Designing a minibinder against a nuclear transport factor 2 family protein

A tyrosine sits on a strand of the target, between a lysine and an arginine, offering a binder both an aromatic surface and a hydroxyl group. The target is a nuclear transport factor 2 family protein from Curvibacter sp. RS43, and the binder is a 76-residue helical miniprotein. Every structure and outcome here is computed, and no affinity has been measured.

Target sequence: MSLSSRAAWIQASAADEGSTARTRQALAHYFGQVEARAPGAVMAALFTEDLVFDIPSPSVAIPWSGSLRTREQLADFIDSYRAGVVPLRFELKQFIVEGSHAIVLGELTLWLRETRHYLHAEFASHYTLRDDLISQLKIYERTRALGTAEQTALNLPDDPEALSLTVGGRY

Starting binder: MSELSPEAKRRLEKLFALMGTMISYLFDEFEEDMKKAIEEGGSKEEMKKIVKKFREEMSWALEDLVKGTERIIEND

Backbone model:
């Protein structure tokens, strides 16, 4: 067996591991931008131009269902969402990556500006990547009111917008 | 005709693990939502909304599993 044949075999194996590693890295960057509250246009640029963003059923935080199919639609949704919903905690519970696919289970603590209360959200999402960008995302989300005991245990302020105005910083 | 290749079999195993996790999550959340609604004396309309949400979400997840399975078989 020649050295070039062995090197080709090693490169093929590295490419298979590389696909999973690239998916993991792209999603780590995506979640970093979520946590940083990047603008809708910045977030949408992490998706392919022919993206499909699916919400199979509505929730309190996302009161619609259907699909978004352009970066412009996705950016508009993200900006609109942030106008009404303030995500305060974001926790990944499970992260499974296989090649260009991933399943993410996680939790959010959200503040609804209009009704002025906290929600607990649990989600499952299915990512499909192409060329290091997200080509498809399906989000299955459930929300419930956050109980007083949970709010205390998480050390959440009574009104995060009042604190933000007082401090003048990010929440 | 011929048997599925070993590579197609491995891809099916990974698909089943991936989508099995999603489907189990959806079922567990449906059960939890229904138990909570029953315990809190929720209305029949609230319970019907939970059932509707589950039907819609499971239909999407099932479609993904089916299409993924068919793609692996067809491309082998």
């Amino acid at each position: 067996m020649s050295l070039s044949s062995r090197a080709a075999w090693i490169q093929a194996s590295a490419a298979d591991e590389g696909s999973t590693a690239r998916t993991r890295q792209a999603l780590a960057h995506y979640f970093g931008q979520v946590e940083a509250r990047a603008p809708g246009a910045v977030m949408a640029a992490l998706f392919t131009e022919d993206l499909v963003f699916d919400i199979p059923s509505p929730s309190v935080a996302i009161p619609w269902s259907g699909s978004l199919r352009t970066r412009e639609q996705l950016a508009d949704f993200i900006d609109s969402y942030r106008a009404g919903v303030v995500p305060l905690r974001f926790e990944l519970k499970q992260f499974i990556v296989e090649g260009s696919h991933a399943i993410v289970l996680g939790e959010l603590t959200l503040w609804l500006r209009e009704t002025r209360h906290y929600l607990h959200a649990e989600f499952a999402s299915h990512y499909t990547l192409r060329d290091d960008l997200i080509s498809q995302l399906k989000i299955y989300e459930r929300t419930r009111a956050l109980g007083t005991a949970e709010q205390t245990a998480l050390n959440l302020p009574d009104d995060p917008e009042a604190l933000s105005l007082t401090v003048g910083g990010r929440y | 005709m011929s048997e599925l290749s070993p590579e197609a079999k491995r891809r099916l195993e990974k698909l089943f693990a991936l989508m099995g996790t999603m489907i189990s999550y959806l079922f567990d959340e449906f059960e939890e939502d229904m138990k909570k609604a029953i315990e809190e004396g929720g209305s029949k309309e609230e319970m019907k909304k939970i059932v509707k949400k589950f039907r819609e979400e499971m239909s999407w997840a099932l479609e993904d599993l089916v299409k993924g399975t068919e793609r692996i078989i067809e491309n082998d």

That tyrosine is the target's Y140. The binder's helix 1 lies across the target's strands, while helix 2 runs past Y140, K138 and the P56–P58 loop. Each round mutates the running best, initially the starting binder.

Round 1. The binder's E56, on helix 2, only grazes the target's P56, S57 and P58. Does binding survive E56M intact? Prediction: No, it weakens, and the starting binder stays. The variant has no reliable placement on the target, so contacts cannot explain the loss.

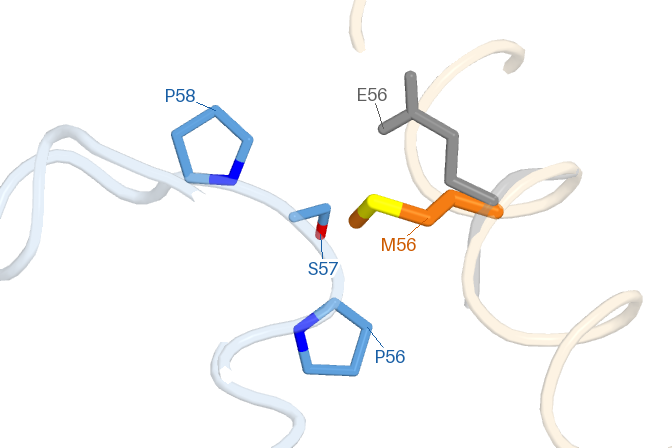
E56M on the earlier pose beside target P56, S57 and P58, with the old side chain gray, the new one orange and target residues blue. In every panel, a dashed line is a polar contact in that particular model; the description keeps to bonds found in a majority of the models.

Round 2. The binder's M22, on helix 1, rests on target I103, A124, H126 and Y140. On helix 2, E56 skims the loop and W60 covers target D54, P56, K138 and Y140. Should M22V/E56M/W60D bind worse than the running best? Prediction: No, it should bind far better, and all three mutations carry forward. V22 keeps target I103 and Y140, and M56 meets target S57. Though close to the target's acidic D54, D60 forms a salt bridge with K138 and a hydrogen bond to Y140. The binder's L18 and T21 also reach target E98 and L105, respectively. Smaller side chains may let the helices settle closer, but no single mutation can take the credit, and E56M alone was unfavourable.

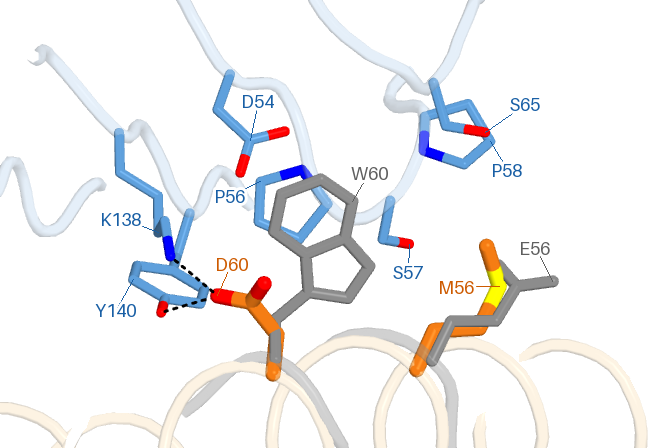
W60D and E56M with target D54, P56, S57, P58, K138 and Y140.

Round 3. The binder's D60 touches target P56 and pairs with K138 and Y140. Is D60E a favourable change? Prediction: No, unfavourable, so D60 stays. E60 retains the salt bridge but loses the hydrogen bond to Y140, and the binder's K53 and M56 both let go of target S57. The extra methylene probably carries the carboxylate beyond the spot where it can serve two partners.

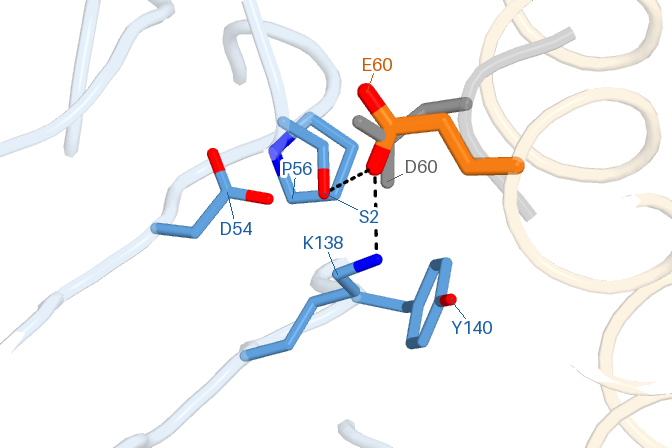
D60E with target D54, P56, K138 and Y140.

Round 4. On the binder's helix 1, E13 has no lasting target contact, and E29 lies against target R142, near the like-charged E122. On helix 2, E57 rests on target S57 and Y140. Determine whether binding rises after E13D/E29D/E57S. Prediction: No, it falls sharply, and the running best stands. No dependable pose emerges. Shortening two interface side chains may remove support, but the three effects cannot be separated.

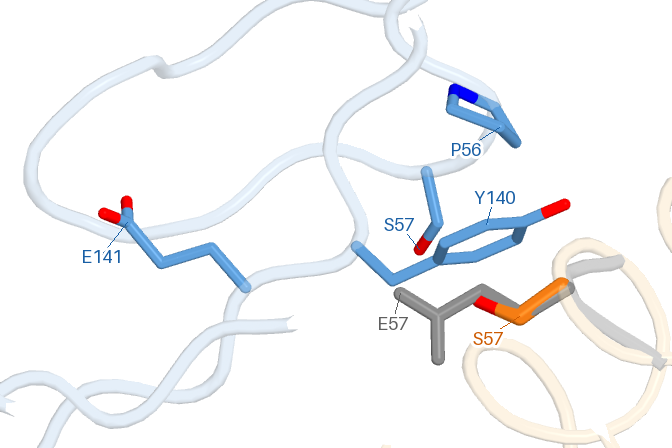
E57S on the earlier pose, near target P56, S57, Y140 and E141.

Round 5. The binder's G20, on helix 1, makes no regular target contact, while E29 meets target R142 and E57 meets target S57 and Y140. Does binding survive G20D/E29N/E57W intact? Prediction: No, it weakens greatly, and the variant is dropped. Its position on the target is uncertain. Losing the charge near R142 or crowding the loop with tryptophan could each contribute, though neither is tested alone.

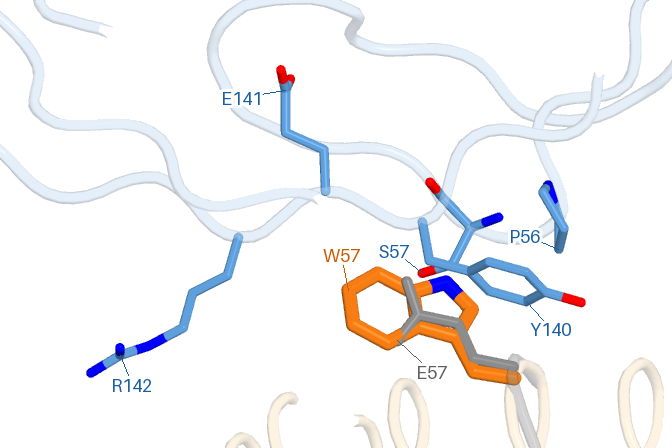
E57W on the earlier pose, near target P56, S57, Y140, E141 and R142.

Round 6. The binder's K14, on helix 1, forms a salt bridge with target D16 and lies against E98. Should K14H bind worse than the running best? Prediction: Yes, far worse, so K14 stays. The variant finds no convincing pose. Histidine is shorter and mostly uncharged at neutral pH, so it probably cannot replace lysine between these two acids.

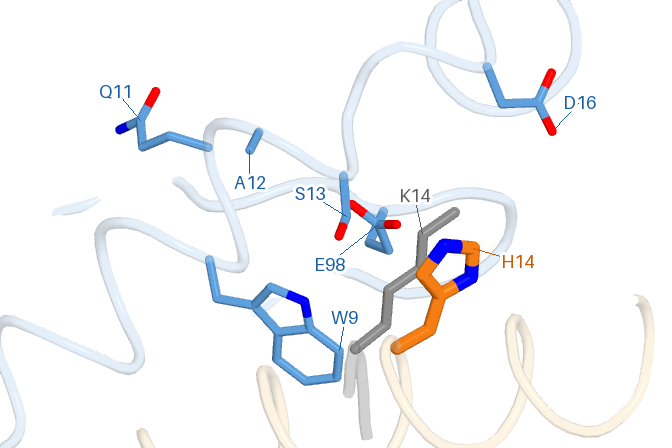
K14H with target W9, A12, D16 and E98.

Round 7. The binder's S24, on helix 1, has no persistent contact with the target. Is S24N a favourable change? Prediction: Yes, favourable, and it joins the running best. N24 has no persistent contact either, so the interface does not explain the gain.

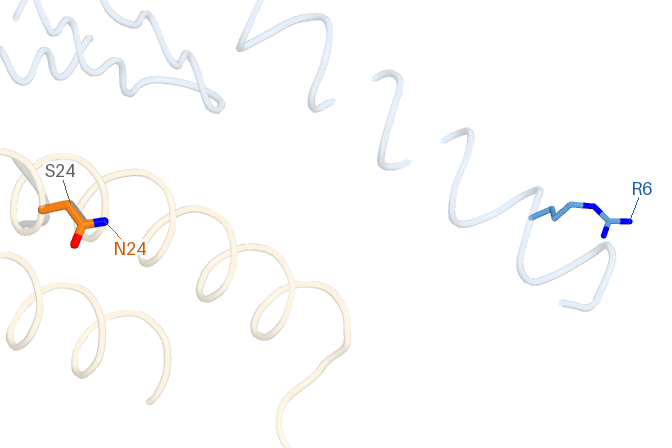
S24N with target R6.

Round 8. With N24 in place, the binder's D60 still links target K138 and Y140. Determine whether binding rises after D60E in this background. Prediction: No, it falls, and D60 is kept. The salt bridge again survives while the hydrogen bond to Y140 goes. The binder's D33 gains contact with target R142, but its K53 and E57 lose their hydrogen bonds to target S57. The repeat suggests that length matters here as well as charge.

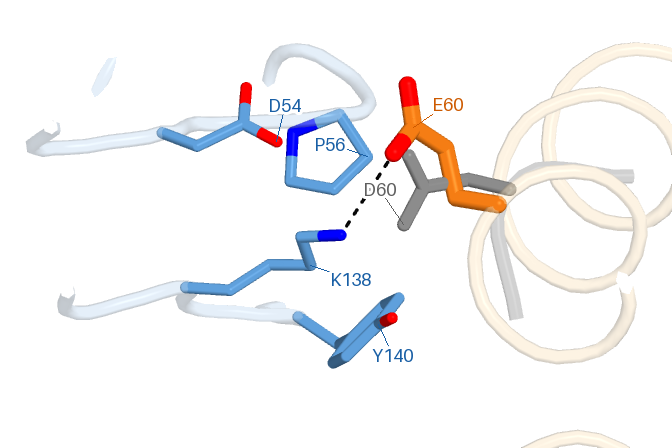
D60E with target D54, P56, K138 and Y140.

Round 9. The binder's A17, on helix 1, just brushes target I96. Does binding survive A17N intact? Prediction: Yes, and it improves, so N17 carries forward. Its amide forms a hydrogen bond with target E98. That bond, which an alanine side chain cannot make, is the likely source of the gain.

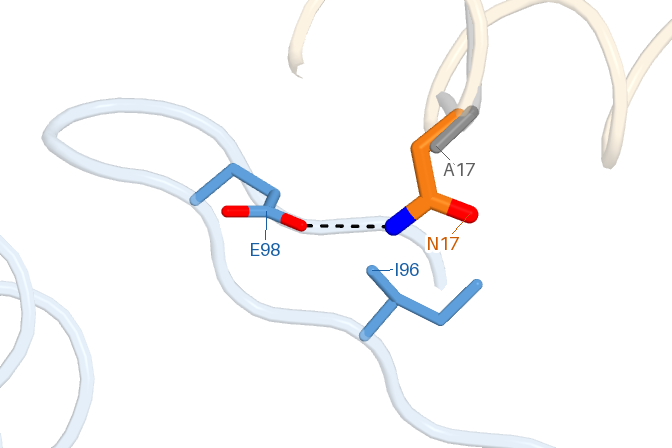
A17N with target I96 and E98.

Round 10. The binder's D33, on helix 1, forms a salt bridge with target R142. Its K53, on helix 2, touches R142 and hydrogen-bonds to target S57 and the backbone of P58 and E141. Its E57 bonds to target S57 and rests on Y140. Should D33I/K53Y/E57H bind worse than the running best? Prediction: Yes, far worse, and none of the three is kept. No trustworthy pose remains. Disturbing so much of one polar network is a plausible cause, though the blame cannot be divided.

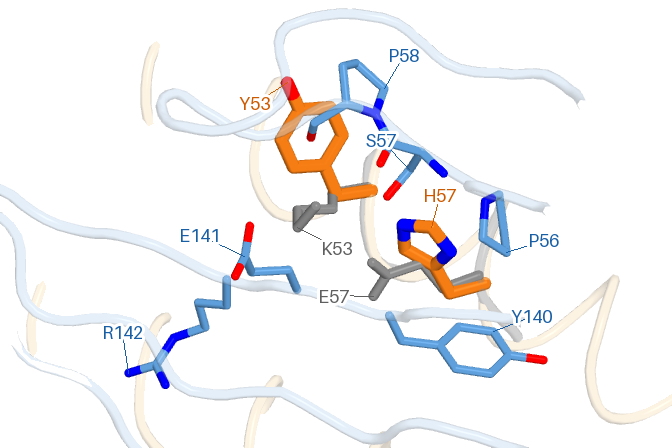
K53Y and E57H on the earlier pose, near target P56, S57, P58, Y140, E141 and R142.

Round 11. The binder's L18, on helix 1, nestles against target E98, H101, A102 and I103. Is L18A a favourable change? Prediction: No, unfavourable, so L18 stays. A18 reaches only H101 and I103. The binder's R10, N17 and T21 pick up contacts, but T21 leaves target L105 and D60 loses its hydrogen bond to Y140. Leucine's bulk seems to fill this patch and help seat both helices.

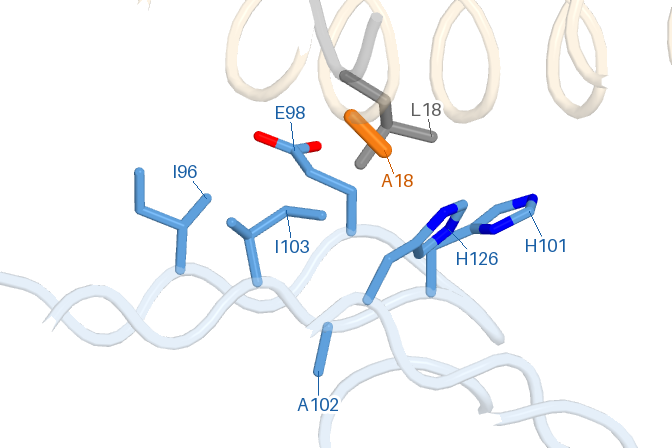
L18A with target I96, E98, H101, A102, I103 and H126.

Round 12. The binder's K53 hydrogen-bonds to target S57 and the backbone of P58 and E141, and lies along R142. Determine whether binding rises after K53F. Prediction: No, it falls, and K53 is retained. F53 touches only target P58, and the binder's E57 loses its bond to target S57. A nonpolar ring apparently offers too little to these polar surroundings.

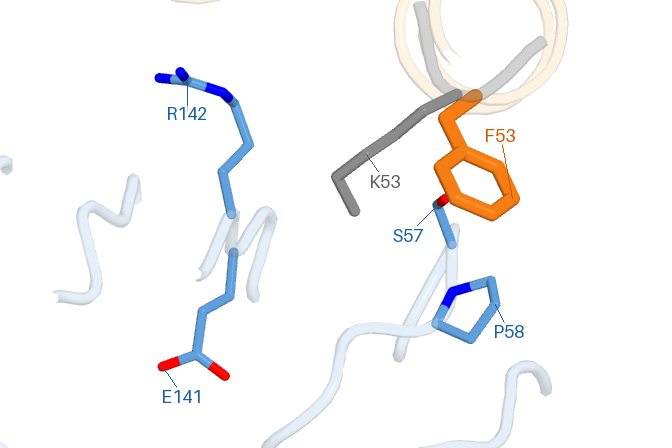
K53F with target S57, P58, E141 and R142.

Round 13. The binder's E57 hydrogen-bonds to target S57 and leans on Y140. Does binding survive E57F intact? Prediction: No, it weakens, and the running best is unchanged. F57 touches more of the target, namely P56, S57, Y140 and E141, but the hydrogen bond is gone and the binder's K53 slips off target R142. The added packing seems not to repay the lost polar contact.

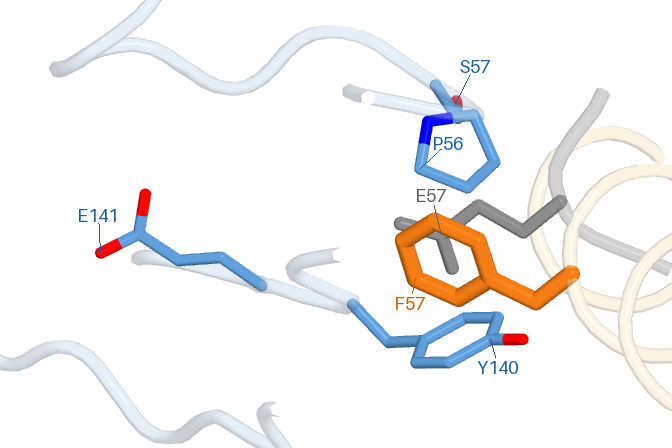
E57F with target P56, S57, Y140 and E141.

Round 14. The binder's E57 again starts against target S57 and Y140. Should E57D bind worse than the running best? Prediction: No, it should bind better, and D57 carries forward. It keeps the hydrogen bond to target S57 and the contact with Y140, which the binder's A61 now reaches too. A shorter acid probably preserves the bond while letting helix 2 approach the tyrosine.

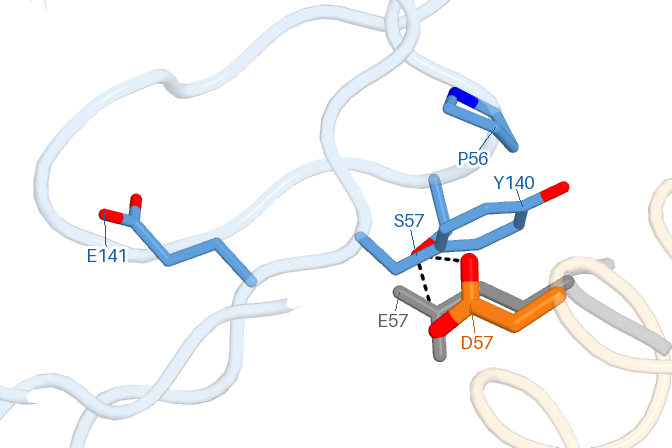
E57D with target P56, S57, Y140 and E141.

Round 15. The binder's L26, on helix 1, sits against target Y140. Is L26R a favourable change? Prediction: No, strongly unfavourable, so L26 stays. The model cannot place the variant with confidence. A long cation is likely a poor substitute for a hydrophobic contact, especially with the target's K138 and R142 flanking the tyrosine.

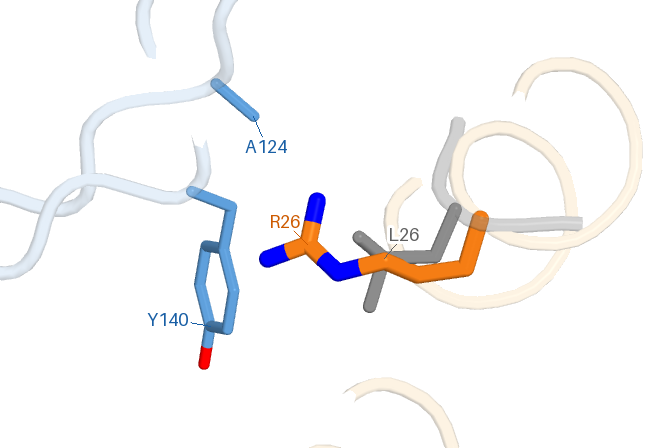
L26R on the earlier pose, near target A124 and Y140.

Round 16. The binder's D64, on helix 2, forms a salt bridge with target K138. Determine whether binding rises after D64M. Prediction: No, it falls steeply, and D64 is kept. The binder adopts a different pose, with M64 against target H101, A102, I103 and H126. Trading the charge for a hydrophobic side chain may both release an anchor and invite this other arrangement.

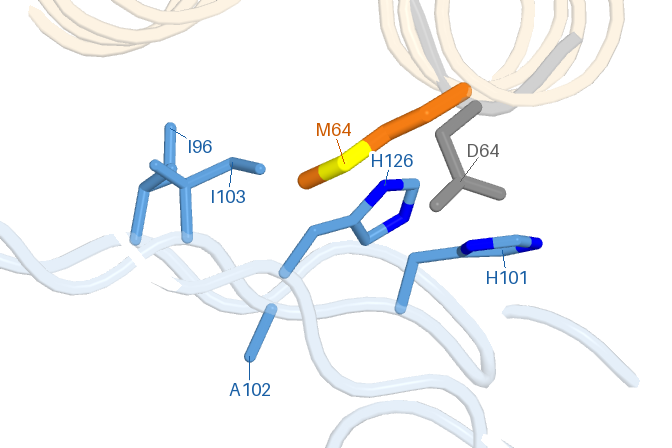
D64M with the old binder laid onto the new pose, near target I96, H101, A102, I103 and H126.

Round 17. The binder's K53 still bonds to target S57 and the backbone of P58 and E141, beside R142. Does binding survive K53E intact? Prediction: Yes, about unchanged, and the running best keeps K53. E53 gives up those hydrogen bonds but touches target S57 and forms a salt bridge with R142, while the binder's D57 gains a bond to the backbone of target S57. One set of polar contacts appears to compensate for the other.

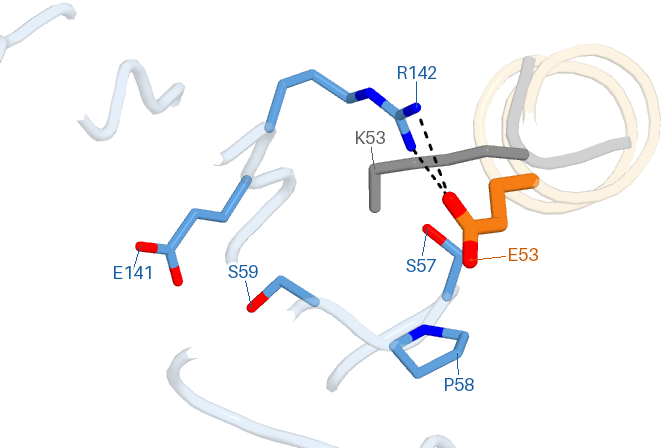
K53E with target S57, P58, S59, E141 and R142.

The best design overall comes from round 14 and carries A17N/M22V/S24N/E56M/E57D/W60D. It is predicted to bind far better than the starting binder, with a confidently modelled interface.

Final binder: MSELSPEAKRRLEKLFNLMGTVINYLFDEFEEDMKKAIEEGGSKEEMKKIVKKFRMDMSDALEDLVKGTERIIEND

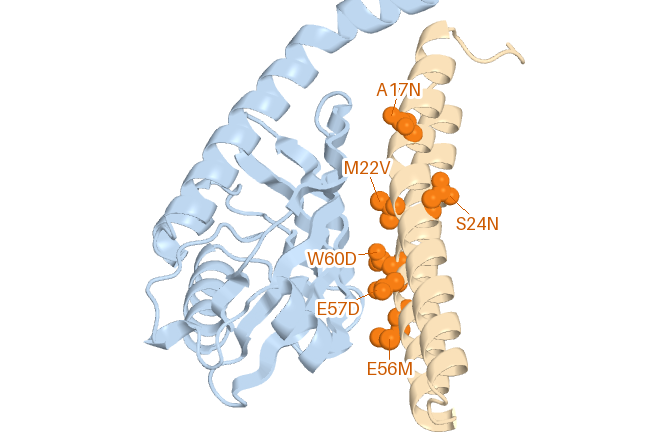
The final complex, with the target pale blue, the binder pale orange and side chains that differ from the start shown as orange spheres.

On helix 1, the predictions favour lysine at 14 between target D16 and E98, asparagine at 17 bonding to E98, a full-sized hydrophobe at 18 against H101 and I103, and leucine at 26 on Y140. Asparagine at 24 is favoured for reasons the contacts do not show, while V22 and M56 are supported only in combination with D60. In the modelled interface, the binder's Y25 also bonds to the backbone of target E122 and F123, and its E29, E32 and D33 pair with R142, although none is tested alone.

On helix 2, the predictions favour short acids: aspartate at 57 for target S57, at 60 for K138 and Y140, and at 64 for K138. Position 53 accepts either lysine or glutamate, each with its own polar partners. They disfavour phenylalanine at 53 or 57, the longer glutamate at 60, methionine at 64, histidine at 14, alanine at 18 and arginine at 26.